Interviewer: The target is leucyl/phenylalanyl-tRNA--protein transferase from Acidimicrobiia, and the site is a surface of strands and loops, approached by an 85-residue minibinder.

The target sequence: MRHRSESQHWRFPPITELPAPVEMIRVPADLSVDSLLTAYRAGYFPMPIRRRVAWFSPNPRGIFLPGHIRITKSLERSMRRFEIRIDTAFAEVITACGDPARPLGWINRAIIESFTALHHDGHAHSIEAWDEEGLAGGLYGVSIGGFFAGESMFHRRTDASKAALAALDTIMQTIPGGLIDTQWTTDHLVSLGAFDVTRNDYAALLTAALEQPTPSQFGHLS

The starting binder: GYQGGLLFRNRSLKAILAVADTLSDDVRTEAEDLRKRAKKLLAIEKFDEDDFKEFDSLQDAFFDFVEDNQEELDKNGAPVLINYD

The two are predicted to dock like this:
Amino acid sequence: MRHRSESQHWRFPPITELPAPVEMIRVPADLSVDSLLTAYRAGYFPMPIRRRVAWFSPNPRGIFLPGHIRITKSLERSMRRFEIRIDTAFAEVITACGDPARPLGWINRAIIESFTALHHDGHAHSIEAWDEEGLAGGLYGVSIGGFFAGESMFHRRTDASKAALAALDTIMQTIPGGLIDTQWTTDHLVSLGAFDVTRNDYAALLTAALEQPTPSQFGHLS
Amino acid sequence: GYQGGLLFRNRSLKAILAVADTLSDDVRTEAEDLRKRAKKLLAIEKFDEDDFKEFDSLQDAFFDFVEDNQEELDKNGAPVLINYD
């Protein structure tokens, strides 16, 4: 009996049916490719705990709408020193996002292994800013149709993560009804144009985005 | 989510507190431990390695608590995990 069939005995409840204050649920889903794709399509994302996965659907939910990331003239100038590459260093990007020196520590080995498997399946991608000294920064996330969940980013040089984010915005605005998920907003993300939507509005945006084609920049692996 | 680790921590800890506040006297002792631990972590601006270990341990304890008390939590309308099989 294949272990994959066991994931079909559970399902994520529609996020529109969750009571408004409930943002964290327990479903016996694992971190397999099939479980992760099922969760993201349903509006959930994982947070691993020692022997469990907590599944989250925030209310409100943080997003960017493609084409609406704020890029100042000084940032635009700063970004010219970087070369943008896609999927040339996914392992380095996700590992750098999980750097043990970072105080938040939520990226761990289980996340790295599972999202690397998702990358090989064609549903996780890295967007990388390179300079003359090497990889300067980047982000990785989950891509399904016109939906991109921004998972984490890092930088080694000033503005490198913002350069990667600007490139993501350019890619995603080629898709009518594209959606970039940030899970939550921070003051920093808001300054870049992120904003909160209700979970019900997120569900509608997600449904529309999932019906769209995958951006061609990600389609090589799909 | 790119800088969402602190927000995730705070949202998780606040969810634990909200659940602990809805429970009956019979389960209150277990909930008091969760509440005290969550409040302590919420007061920490920068987690060190031991704080991250405690956070992971607290989340495990919280899920164990929810599994053990799901009927009571449902009955009281707690803003809590929905456990699907």
């Amino acid at each position: 009996m294949r272990h994959r069939s066991e994931s079909q005995h559970w399902r994520f409840p529609p996020i529109t049916e969750l009571p408004a204050p409930v943002e964290m649920i327990r479903v016996p889903a694992d971190l397999s490719v099939d479980s992760l794709l099922t969760a993201y399509r349903a509006g959930y994302f994982p947070m691993p705990i020692r022997r469990r996965v907590a599944w989250f659907s925030p209310n409100p939910r943080g997003i960017f709408l493609p084409g609406h990331i704020r890029i100042t003239k000084s940032l635009e100038r700063s970004m010219r020193r970087f070369e943008i590459r896609i999927d040339t260093a996914f392992a380095e990007v996700i590992t750098a996002c999980g750097d043990p020196a970072r105080p938040l520590g939520w990226i761990n080995r289980a996340i790295i292994e599972s999202f690397t498997a998702l990358h090989h399946d064609g549903h996780a991608h890295s967007i990388e800013a390179w300079d003359e000294e090497g990889l300067a920064g980047g982000l990785y996330g989950v891509s399904i149709g016109g939906f991109f969940a921004g998972e984490s980013m890092f930088h080694r040089r000033t503005d490198a993560s913002k350069a990667a984010l600007a490139a993501l915005d350019t890619i995603m605005q080629t898709i009518p009804g594209g959606l970039i998920d940030t899970q939550w907003t921070t003051d920093h993300l808001v300054s870049l144009g992120a904003f909160d939507v209700t979970r019900n509005d997120y569900a509608a945006l997600l449904t529309a985005a999932l019906e769209q084609p995958t951006p061609s920049q990600f389609g090589h692996l799909s | 989510g790119y800088q969402g680790g602190l927000l995730f921590r705070n949202r998780s800890l606040k969810a634990i507190l909200a659940v602990a506040d809805t429970l009956s006297d019979d389960v209150r002792t277990e909930a008091e431990d969760l509440r005290k631990r969550a409040k302590k972590l919420l007061a920490i601006e920068k987690f060190d390695e031991d704080d991250f270990k405690e956070f992971d341990s607290l989340q495990d304890a919280f899920f164990d608590f929810v599994e053990d008390n799901q009927e009571e939590l449902d009955k009281n309308g707690a803003p809590v995990l929905i456990n699907y099989d």

What is the evidence here?

Designer: Structures and outcomes alike are computed predictions, with no measurements behind them. Each round mutates the best binder so far, the template.

Interviewer: Imagine a binder that differs from the start only by L6I. How would its affinity compare?

Designer: Predicted affinity is comparable, so the template stays. Neither side chain at this helix 1 position keeps steady contact with the target, which may explain the tolerance.

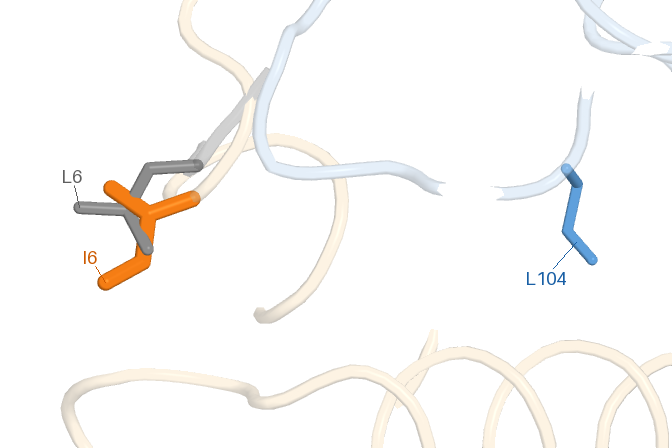
L6I with target Leu104, showing the old side chain in gray, the new in orange and the target in blue. These views use one predicted model apiece and draw its polar contacts as dashes; the discussion ignores those that don't recur across predictions.

Interviewer: Is E67L, in helix 3, expected to increase affinity?

Designer: No, a decrease is expected. Binder Glu67 forms salt bridges with target Arg26 and Arg52, and the leucine variant cannot be placed reliably. Removing a negative charge beside those arginines is the likely cost.

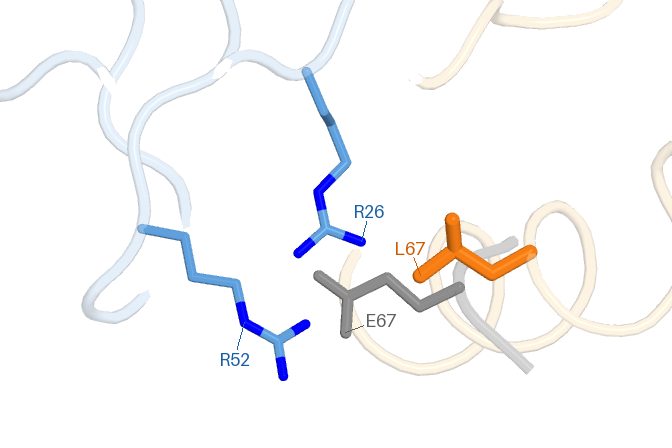
E67L with target Arg26 and Arg52.

Interviewer: Good or bad for binding: A15R, in helix 1?

Designer: Good, by prediction, and it becomes the template. Alanine only grazes target Met24, whereas the long, positive arginine reaches target Glu23. That salt bridge plausibly explains the gain, though the pose also shifts and binder Phe62 leaves target Met24.

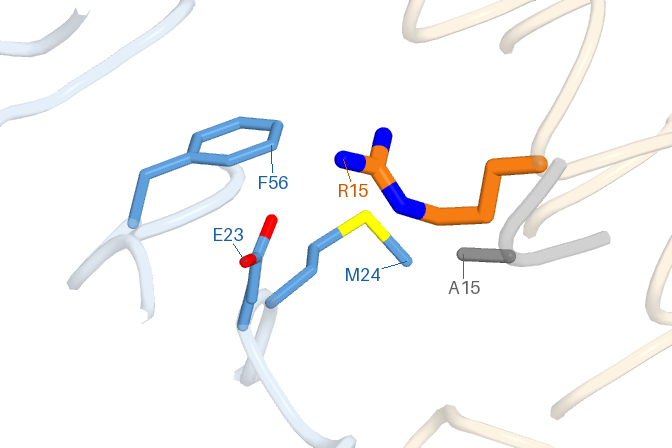
A15R with target Glu23, Met24 and Phe56.

Interviewer: Suppose the only change is D56Y, in helix 3. How does affinity compare?

Designer: It is predicted to be lower. Both side chains lie against target Ile107, but neutral tyrosine gives up the salt bridge to target Arg102. Charge seems more useful here than bulk.

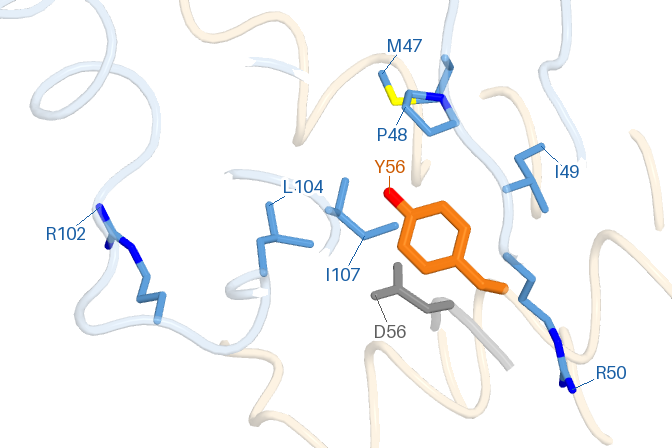
D56Y with nearby target residues, including Arg50, Arg102 and Ile107.

Interviewer: Are E49D in helix 3 and P79E in the tail loop together expected to raise affinity?

Designer: No, it is expected to fall. Binder Glu49 rests against target Pro103, while the shorter aspartate only brushes it and Ala101. Position 79 trades target Pro21 for Pro19, and the pose shifts. Either mutation could be responsible.

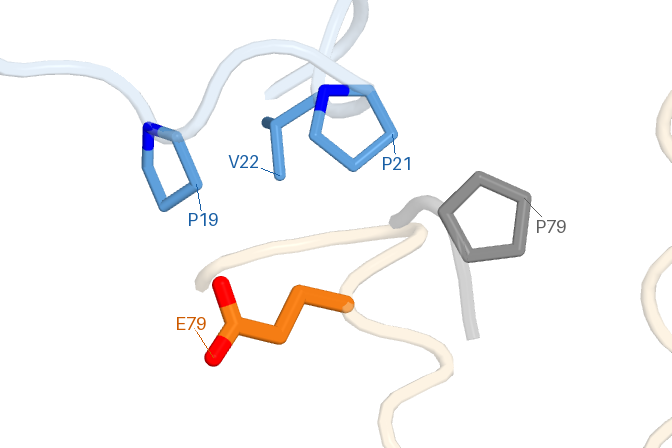
P79E with target Pro19, Pro21 and Val22.

Interviewer: Good or bad: Q59E in helix 3, with A78D in the tail?

Designer: Very good, a large predicted gain, and both carry forward. Binder Glu59 keeps glutamine's contact with target Ile49, and adds packing against target Arg50 and a hydrogen bond to its backbone. An acid plausibly suits that positive neighborhood. Position 78, previously without a steady partner, now skims target Pro21. The pose shifts and other contacts rearrange, so neither mutation gets sole credit.

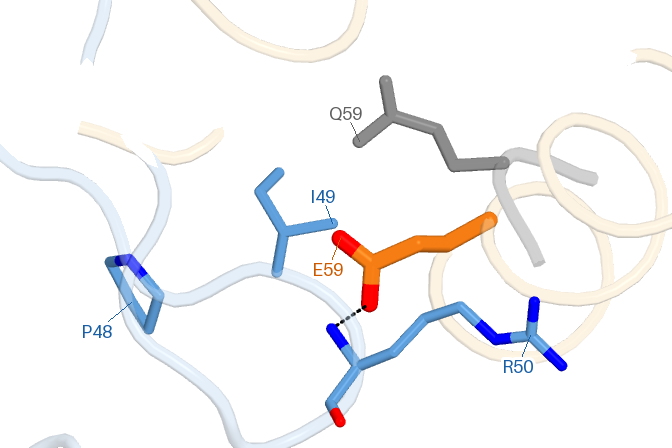
Q59E with target Pro48, Ile49 and Arg50, the old binder overlaid on the new pose.

Interviewer: Picture the template with L7K and R15Y, both in helix 1. How does it compare?

Designer: Predicted affinity is far lower. In the template, Leu7 lies against target Trp184, while Arg15 pairs with target Glu23 and hydrogen-bonds to the backbone of target Pro21. The variant has no dependable pose. Adding charge to a hydrophobic contact and removing it from a salt bridge could both hurt.

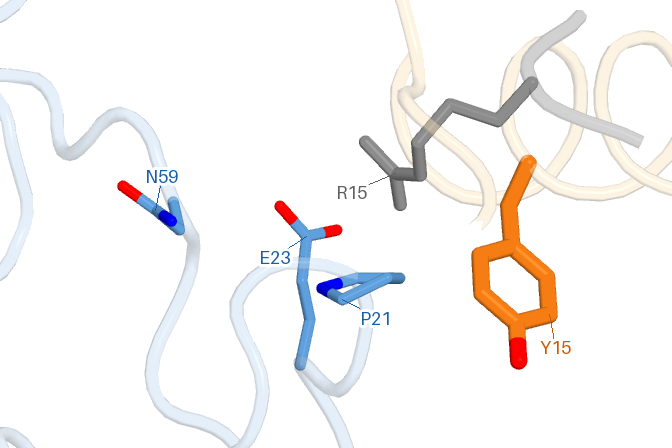
R15Y with target Pro21, Glu23 and Asn59, the variant overlaid on the earlier design's pose.

Interviewer: Should we expect higher affinity from R9M in helix 1 plus F47Y in a loop?

Designer: Yes, an increase is expected, and both join the template. Position 9 loses a faint contact with target Ile49, and either ring at 47 only grazes target Ala101. Binder Asp78 settles against target Pro21, but the contacts don't really explain the gain.

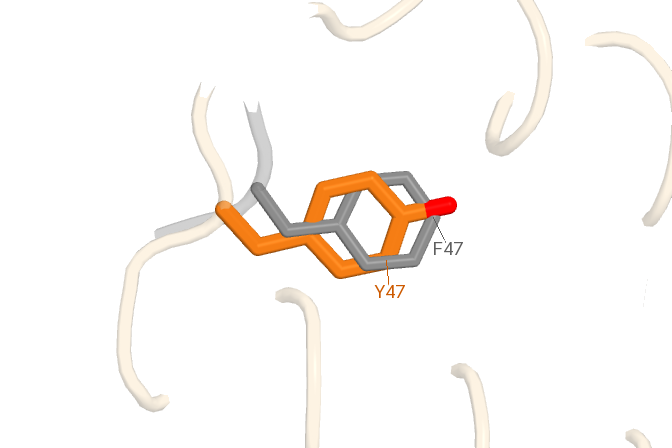
F47Y, with no target residue near enough to draw.

Interviewer: Good or bad: E59S with D85H, at the tail's tip?

Designer: Very bad, as modelled. The short serine loses glutamate's contacts with target Arg50 and hardly reaches Ile49. Histidine loses aspartate's salt bridge to target Arg52 and packing on Arg26, only brushing Trp10 and Pro28. Binder Asp60 also loses its bridge to target Arg50. Either missing acid may matter.

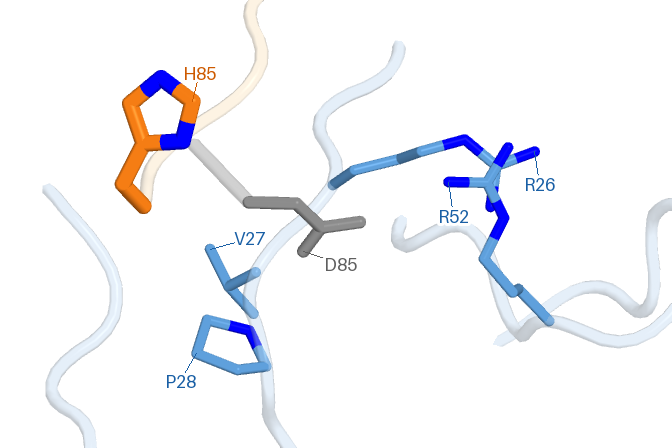
D85H with target Arg26, Val27, Pro28 and Arg52.

Interviewer: Imagine N83D alone, also in the tail. Where does affinity land?

Designer: It is predicted to be roughly unchanged, so Asn83 stays. Both side chains rest against target Arg26, and the added charge forms no salt bridge. An acid near an arginine is no automatic gain.

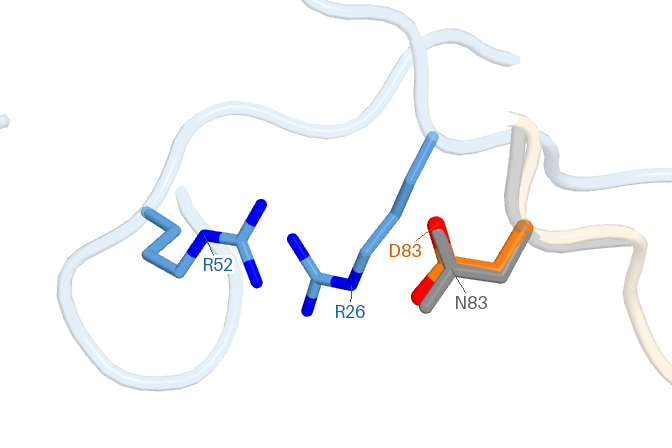
N83D with target Arg26 and Arg52.

Interviewer: Is F8I in helix 1, combined with D85S, expected to increase affinity?

Designer: No, a large decrease is expected. Isoleucine keeps phenylalanine's contacts with target Met24 and Phe56, but exchanges Glu23 for Trp184. Serine loses target Arg26 and Arg52, just skimming Trp10. Binder Arg11, Arg15 and Glu59 also lose hydrogen bonds to the target backbone. Removing Asp85 is again a suspect, though not isolated.

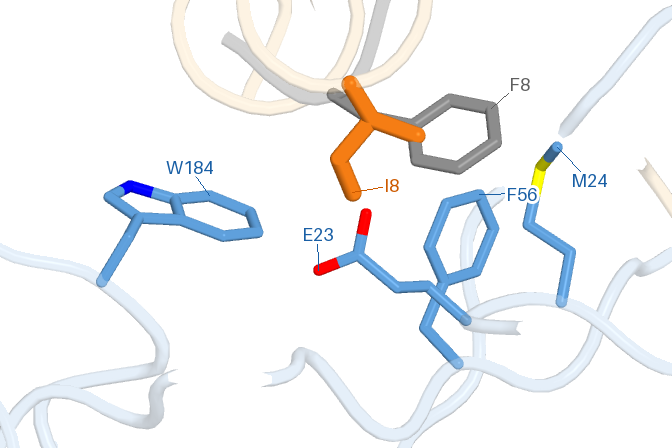
F8I with target Glu23, Met24, Phe56 and Trp184.

Interviewer: Good or bad: R11S in helix 1, with E49R?

Designer: Very bad, the prediction says. Binder Arg11 bridges to target Glu23 and hydrogen-bonds to the backbone of Pro60, while binder Glu49 merely grazes target Ala101. The variant's placement is uncertain. Losing arginine's reach and charge looks the likelier cause, but the charge reversal at 49 may contribute.

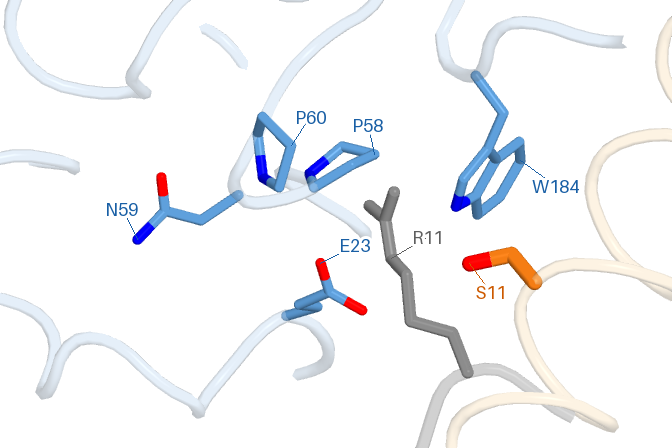
R11S with target residues including Glu23, Pro60 and Trp184, the variant overlaid on the earlier design's pose.

Interviewer: How would a version with D64A in helix 3 and D85L compare?

Designer: Its computed affinity is far lower. Alanine loses the salt bridge to target Arg50. Leucine lies against target Val27, giving up Arg26 and the bridge to Arg52. That hydrophobic contact, even with new polar contacts from binder Arg15, apparently cannot replace the acids.

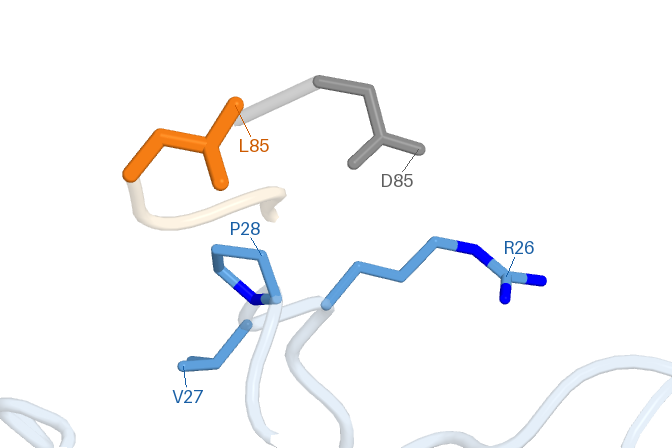
D85L with target Arg26, Val27 and Pro28, the old binder overlaid on the new pose.

Interviewer: Is Y84E, in the tail, expected to strengthen binding?

Designer: No, a large drop is expected. The backbone hydrogen bond with target Arg26 survives, but tyrosine's packing against target Pro13, Ile25 and Val27 disappears. This nonpolar patch probably suits a ring much better than a charge.

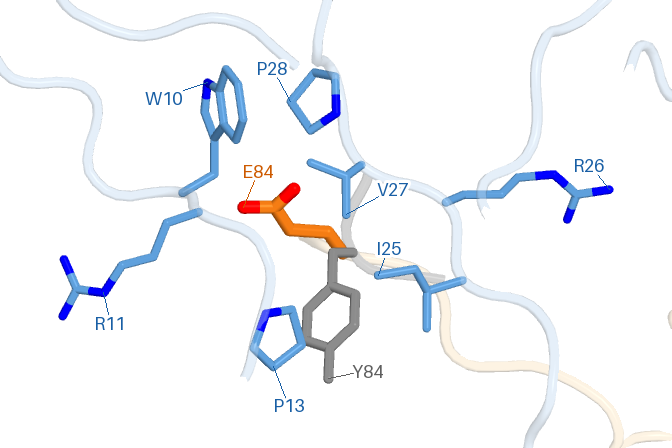
Y84E with target residues including Pro13, Ile25, Arg26 and Val27.

Interviewer: Good or bad for binding: D78V?

Designer: Good, by prediction, and it is kept. Valine touches target Pro21 more lightly than aspartate does, but binder Pro79 now packs there. Binder Arg15 gains a salt bridge to target Glu23 and a hydrogen bond to the backbone of target Asn59, so the benefit may be indirect.

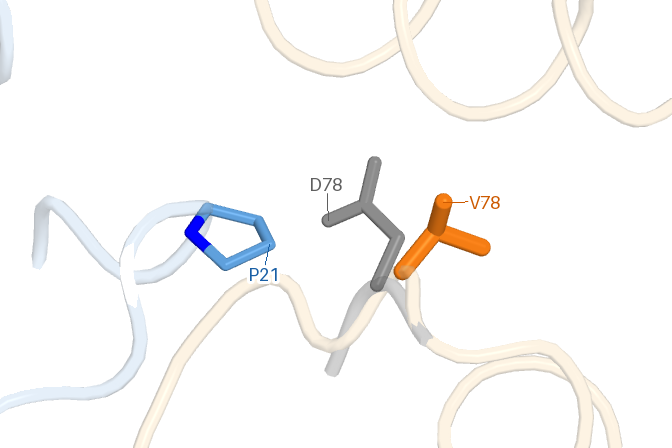
D78V with target Pro21.

Interviewer: Which design is best overall?

Designer: The one carrying R9M, A15R, F47Y, Q59E and A78V, the last reached by way of aspartate. It is predicted to bind far better than the start, with a confidently modelled interface.

Its sequence: GYQGGLLFMNRSLKRILAVADTLSDDVRTEAEDLRKRAKKLLAIEKYDEDDFKEFDSLEDAFFDFVEDNQEELDKNGVPVLINYD

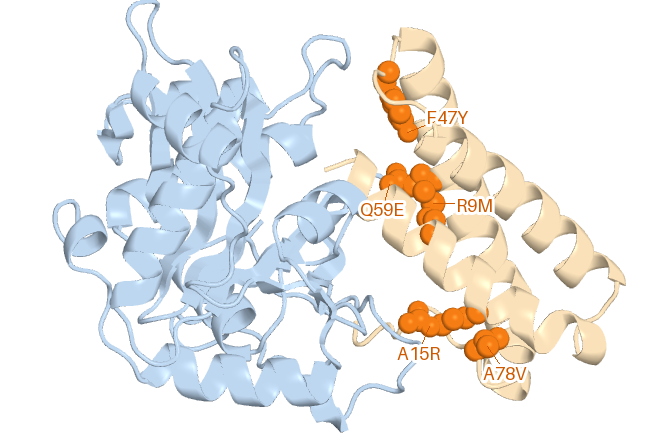
The final complex, with the target pale blue, the binder pale orange and side chains that differ from the start as orange spheres.

Interviewer: What does this target want from a binder?

Designer: In helix 1, the predictions favor arginines at 11 and 15 facing target Glu23, alongside hydrophobic side chains: Leu7 against target Trp184, and Phe8 against target Met24 and Phe56.

In helix 3 they favor acids, with Asp56 at target Arg102, and Glu59, Asp60, Asp64 and Glu67 around target Arg50. Among them, binder Phe63 covers target Met24 and Ile49.

In the tail, Ile82 and Tyr84 pair backbone to backbone with the target. The favored side chains are an aromatic at 84 for the nonpolar patch and probably an acid at 85 for target Arg52.

The predictions argue against replacing the acids at 56 or 67 with hydrophobic groups, or the ring at 84 with an acid. Variants lacking binder Leu7, Phe8, Arg11, Asp64 or Asp85 also fare poorly, but that evidence comes only from paired mutations.